# Side-chain replacements in a nanobody against a Shigella chaperone

The target was the alpha-fimbriae chaperone protein of Shigella.

Target sequence: MQLTVSLIWGIVVSVPPQQPIAKLEVNAAQKLVNAGNQRLKILTIAYCKNNSKENCKIQTVNKNIFPGQERNLESISGYDKIVVKYNNWITKDNGEFELAVH

Starting nanobody, numbered sequentially along the chain: QVQLVESGGGLVQAGGSLRLSCAASGSVSNIYLMGWYRQAPGKQREVVATSEDDGSTYYADSVKGRFTISRDNDKNTVDLQMNNLKPEDTADYYCRANLIDRRGNPLEYWGQGTQVTVSS

In silico complex, binder last:
Amino acid sequence: MQLTVSLIWGIVVSVPPQQPIAKLEVNAAQKLVNAGNQRLKILTIAYCKNNSKENCKIQTVNKNIFPGQERNLESISGYDKIVVKYNNWITKDNGEFELAVH
Amino acid sequence: QVQLVESGGGLVQAGGSLRLSCAASGSVSNIYLMGWYRQAPGKQREVVATSEDDGSTYYADSVKGRFTISRDNDKNTVDLQMNNLKPEDTADYYCRANLIDRRGNPLEYWGQGTQVTVSS
């Protein structure tokens, strides 16, 4: 998280803080992209059919994905979505994203 | 299941040092993060320092330069060396460990805590 504050004539003039944004996307090349501004650790990726979280193929990843970084997915043939479980480097909270794949 | 055992807490005068230690035991595998958190009376629990399995470390701003986290992945232990202690460091200190089980579920474990009291 970055916050910039400037003082002018006794009035704090802040540049709007970059809001913490944890965001993952699947791009047109079918790669996982960190589209936010937070460092994340990708824990697992579940490859799932038919908008169901049951009977998914689980990939253990355990690797960082930095803002703007792309990471290859395993073969997505036959899957409709992925569920990416992650840990946020700053907040230390776990989270997940459900993302469509082609 | 995983058990976390903390040690090293106690009473110390301001400016002093303590070393906390935490060992994980039980069905341990693939612990990707170990760390120390603290909670002072009436406050929310806050991160103090973490160590990931790749060697990355994180420190809260309030402890940078005074505290050092170290981790032994073979023994599944994490230590916190606390130097130049201040009264505001007084809190219950908790060990945390996170892992991914064989089914791909992220799991989180906490110790029961060890009290650190820093007198002026």

All structures and binding effects described here were computed, and none was measured.

1. The first variant carried N105D in the binder's CDR3, where the asparagine had only grazed target K85. Predicted binding dropped, and the starting nanobody remained the template, the best design so far. The variant could not be placed with confidence. An acid near a lysine might have seemed favorable, and the contacts did not explain the loss.

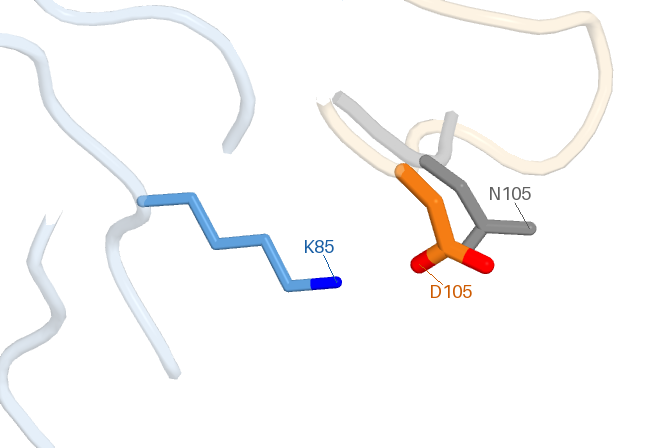
N105D beside target K85, with the old side chain gray, the new one orange and target residues blue. Throughout, dashed lines are the polar contacts of just the one model drawn; the discussion ignores those that don't recur across predictions.

2. Y32K replaced a CDR1 tyrosine that lay against target K41 and L43. The binder was predicted to hold the target less firmly. No reliable pose emerged, but lysine probably gave up the ring's packing surface while bringing a positive charge toward K41.

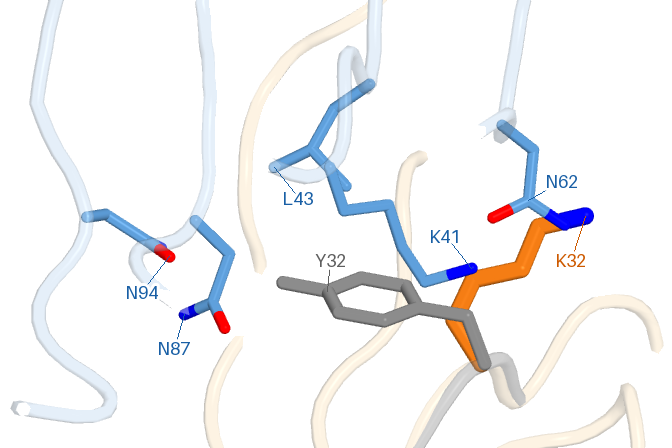
Y32K laid onto the template's pose, with target K41, L43, N62, N87 and N94.

3. D53S removed a CDR2 carboxylate that formed a salt bridge with target K41 and a hydrogen bond to target N62. The modelled complex was likely looser than the template's. Its geometry was uncertain, although a short, neutral serine could not have kept the salt bridge and may have fallen short of N62.

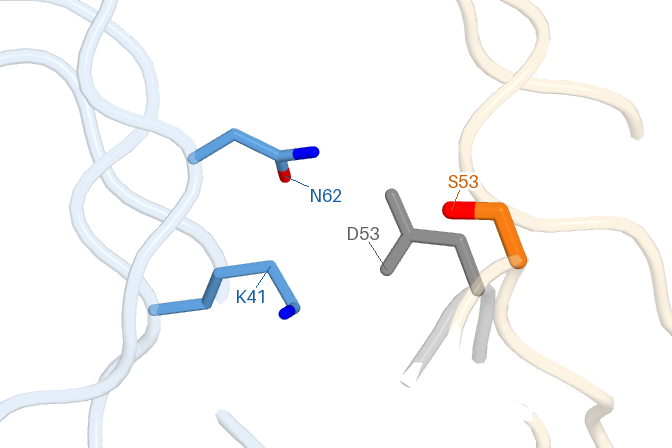
D53S with target K41 and N62.

4. L33R changed a CDR1 leucine in marginal contact with target N87 and K92. Binding rose in the model, and this variant became the template. The arginine formed a hydrogen bond to N87, despite lying near the like charge of K92. Elsewhere, binder E52 stopped packing against target K41, and binder R96 lost its hydrogen bond to the K92 backbone. A long, flexible side chain with a polar tip apparently suited the site well enough to outweigh these costs.

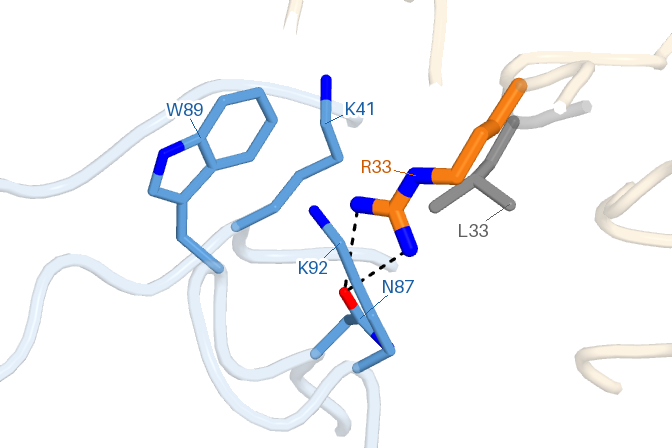
L33R among target K41, N87, W89 and K92.

5. D54L replaced a CDR2 aspartate that was hydrogen-bonded to target N64. The binder was expected to hold the target far less firmly. No dependable structure was obtained. Leucine's side chain could not make that bond, and it presumably fitted poorly in polar surroundings.

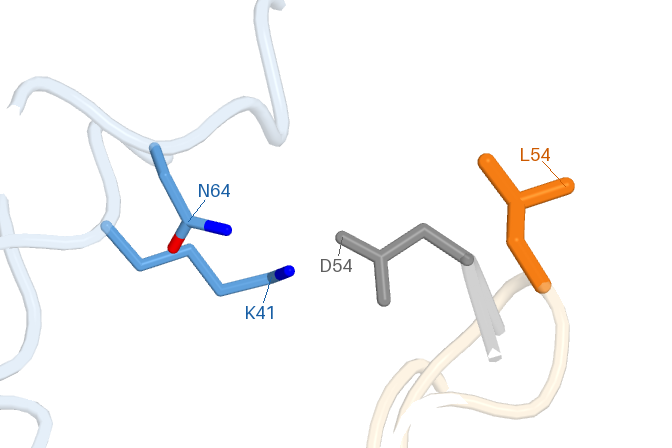
D54L with target K41 and N64.

6. T57S removed a methyl group from a CDR2 threonine that just brushed target W89. The predicted complex was about as tight as before, and the template was kept. Serine made the same slight contact, suggesting that the methyl mattered little. Binder E52 lost its salt bridge with target K41 at no evident cost.

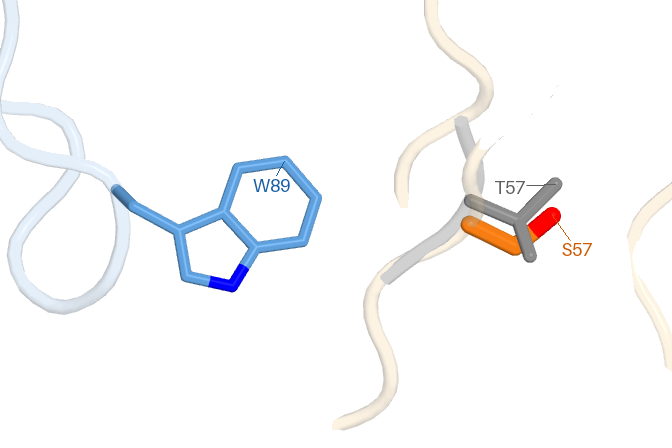
T57S beside target W89.

7. T57W placed an indole at the same position, where threonine had scarcely reached target W89. Computed binding fell steeply. The variant had no trustworthy pose, so the cause could only be inferred: there may have been too little room for a large, rigid ring system.

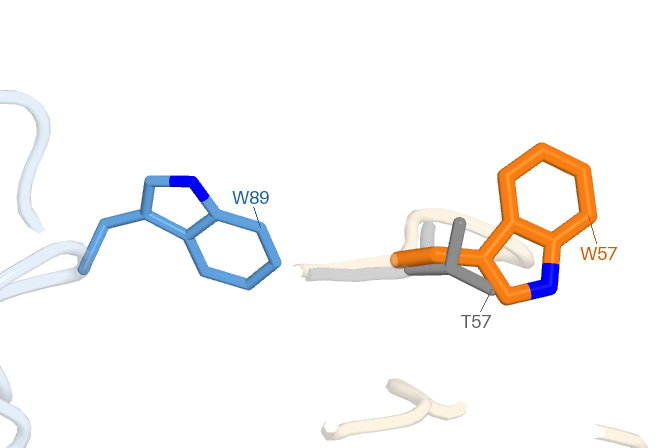
T57W laid onto the template's pose beside target W89.

8. Y58V shortened a CDR2 residue whose ring rested on target W89, I90 and K92. With valine, the binder's predicted hold was much weaker. Its new contacts could not be assigned, but a small, branched side chain was probably unable to span the surface that tyrosine had covered.

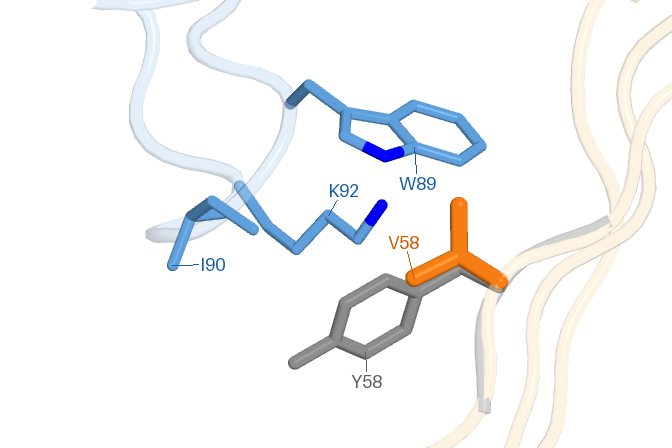
Y58V laid onto the template's pose, with target W89, I90 and K92.

9. P106V replaced a CDR3 proline that packed against target L43 and K85. The modelled complex was likely tighter, and V106 joined R33 in the template. Valine kept the packing with L43 but not with K85, so the contacts alone did not explain the gain. A better nonpolar fit, or release of proline's constraint on the loop, may have contributed.

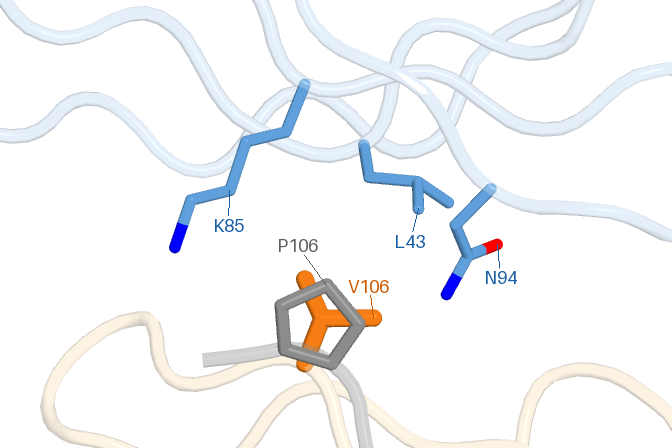
P106V with target L43, K85 and N94.

10. Y58L exchanged the tyrosine, which in this template lay against target W89 and K92, for leucine. Predicted binding dropped, and tyrosine was retained. Leucine nevertheless touched target W89, I90 and K92, and binder T50 gained a hydrogen bond to K92. These contacts did not account for the decline, although a flat ring may have matched the surface better in this template.

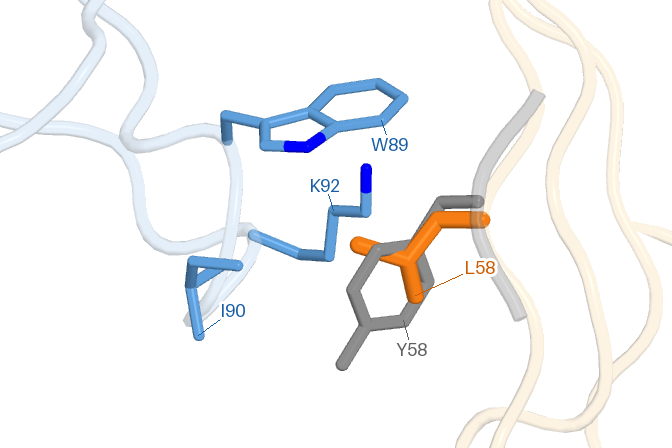
Y58L with target W89, I90 and K92.

11. T57M lengthened the CDR2 residue that grazed target W89. The binder was predicted to hold the target about as firmly, and threonine stayed. Methionine also made only glancing contact with W89. Unlike tryptophan, it could presumably bend away from its neighbors.

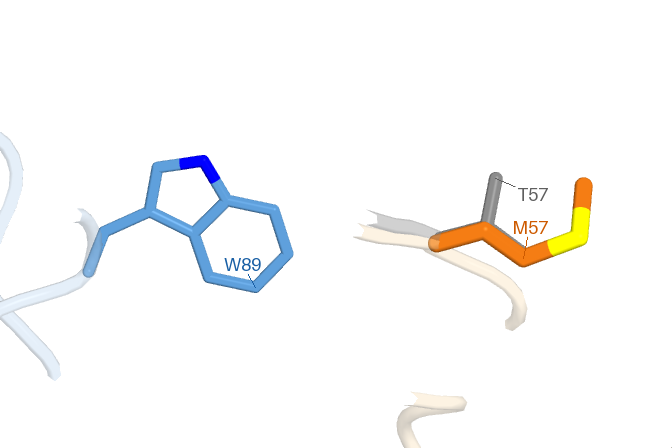
T57M beside target W89.

12. G104L added a side chain to a CDR3 glycine that lightly touched target T44, I58 and T60. The computed complex was likely far looser than the template's. No convincing pose was found. Leucine may have collided with the target's strands, or the loop may have needed a backbone conformation favored by glycine.

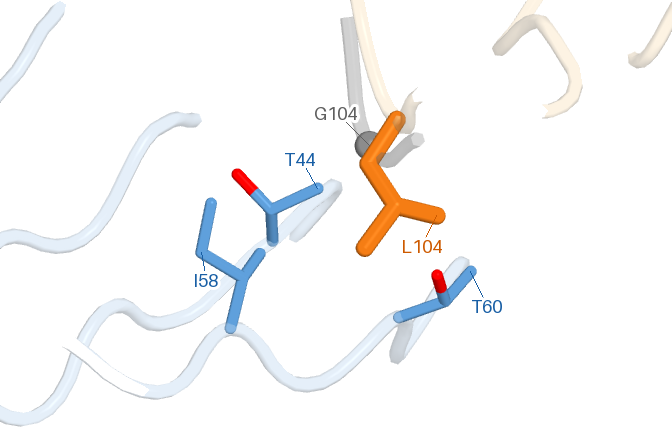
G104L with target T44, I58 and T60.

13. Y58R put arginine in place of the ring that rested on target W89 and K92. Binding fell sharply in the model. The variant's placement was uncertain, but it probably lost nonpolar packing and added repulsion from K92.

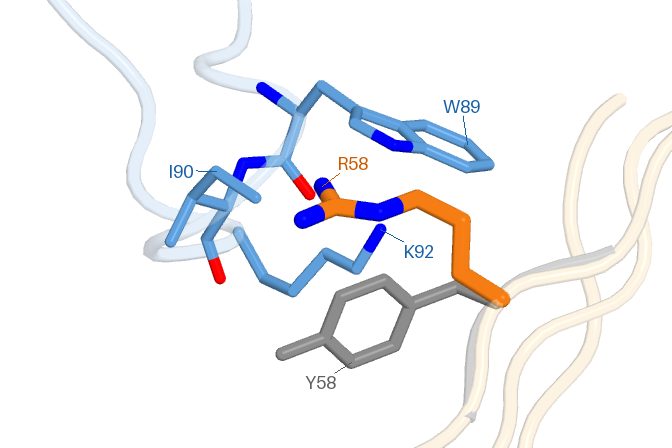
Y58R laid onto the template's pose, with target W89, I90 and K92.

14. R33F replaced the CDR1 arginine that was hydrogen-bonded to target N87 and lay near target K92. The binder was expected to hold the target far less firmly. No reliable contacts could be read. Any relief of charge repulsion was apparently outweighed by the poor fit of a rigid ring, perhaps together with the lost hydrogen bond.

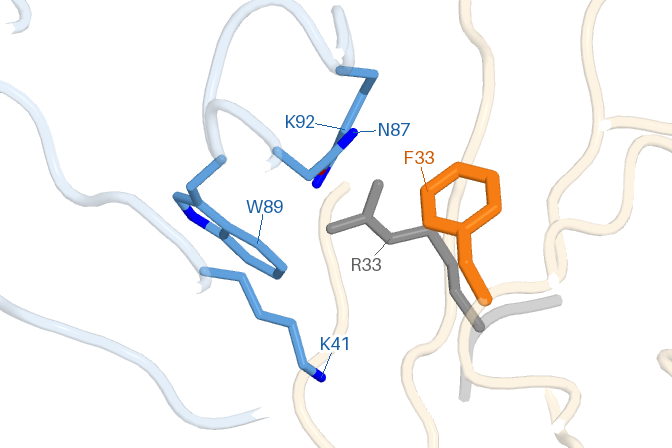
R33F among target K41, N87, W89 and K92.

15. E52D shortened a CDR2 acid that formed a salt bridge with target K41 and leaned on target W89. The predicted complex was much tighter, and D52 entered the template. Aspartate kept the salt bridge but no longer packed against W89. Binder D54 took over from D53 as another partner of K41, and binder T50 gained a hydrogen bond to target K92. Removing one methylene group seemed to let the acidic loop settle more favorably around K41.

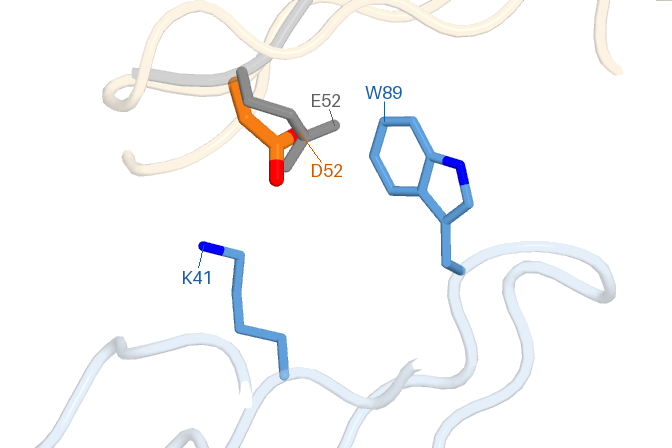
E52D with target K41 and W89.

16. Y58L was tried again in the template containing D52, where tyrosine contacted target W89, I90 and K92. Predicted binding held steady, and the template was unchanged. Leucine met the same residues, while binder D52 gained packing against W89. That contact may have compensated for the missing ring, and the cost of this replacement evidently depended on the neighboring sequence.

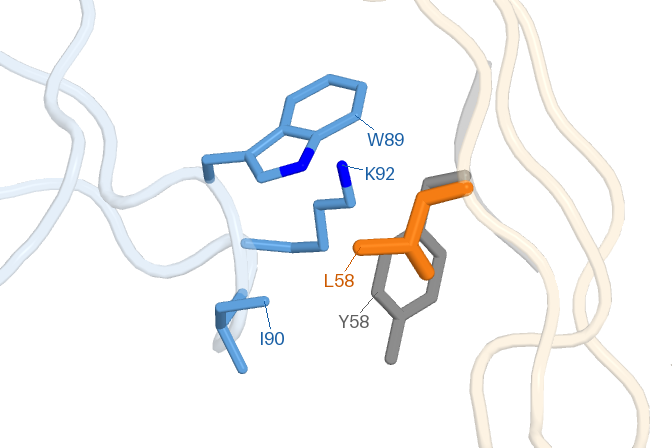
Y58L with target W89, I90 and K92.

17. R33Y replaced the arginine, which now rested on target W89 as well as bonding to target N87 and lying near target K92. The modelled complex was likely far looser. Tyrosine kept a hydrogen bond to N87 and packed against target K41, N87 and W89. Binder D52 gained a salt bridge with target R39, a hydrogen bond to target N64 and contact with W89. However, binder T50 lost its bond to K92, and binder D54 its salt bridge with K41. Bonding to N87 was thus insufficient, and the ring probably disturbed the arrangement of CDR2.

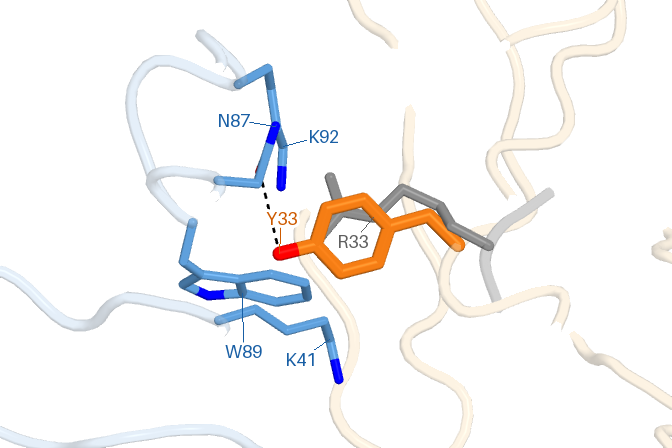
R33Y among target K41, N87, W89 and K92.

The best design was L33R+E52D+P106V. It was predicted to bind far better than the starting nanobody, and its interface was modelled with confidence.

Final sequence: QVQLVESGGGLVQAGGSLRLSCAASGSVSNIYRMGWYRQAPGKQREVVATSDDDGSTYYADSVKGRFTISRDNDKNTVDLQMNNLKPEDTADYYCRANLIDRRGNVLEYWGQGTQVTVSS

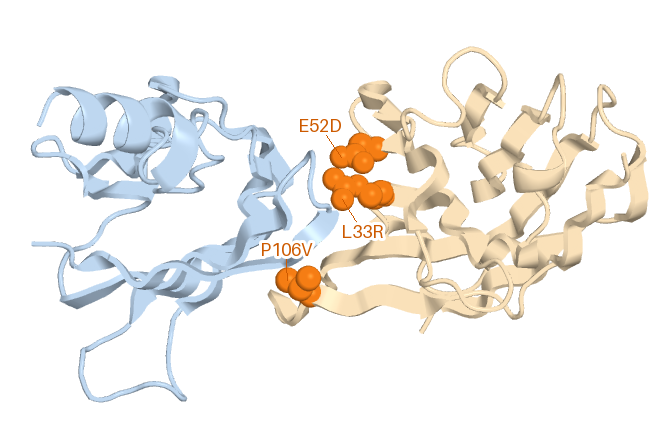
The whole final complex, with the target pale blue, the binder pale orange and the side chains of L33R+E52D+P106V as orange spheres.

The predictions favored a binder that met target K41 and its polar neighbors with short acids. Binder D52 and D54 paired with that lysine, while D53 and D54 formed hydrogen bonds to target N62 and N64, respectively. Binder T50 and S56 added bonds to target K92 and R39, although neither was varied. At binder position 33, a flexible arginine reaching target N87 and W89 was the best residue tried.

The predictions also favored nonpolar cover on two patches. Binder Y32, I100 and V106 gathered around target L43, and binder Y58 lay across target W89, I90 and K92, where leucine matched it only once D52 was present. Binder position 57 tolerated serine or methionine without benefit. The binder changes to avoid were aromatic rings at 33, neutral replacements for the acids at 53 and 54, lysine at 32, valine or arginine at 58, tryptophan at 57, leucine in place of G104, and aspartate at 105.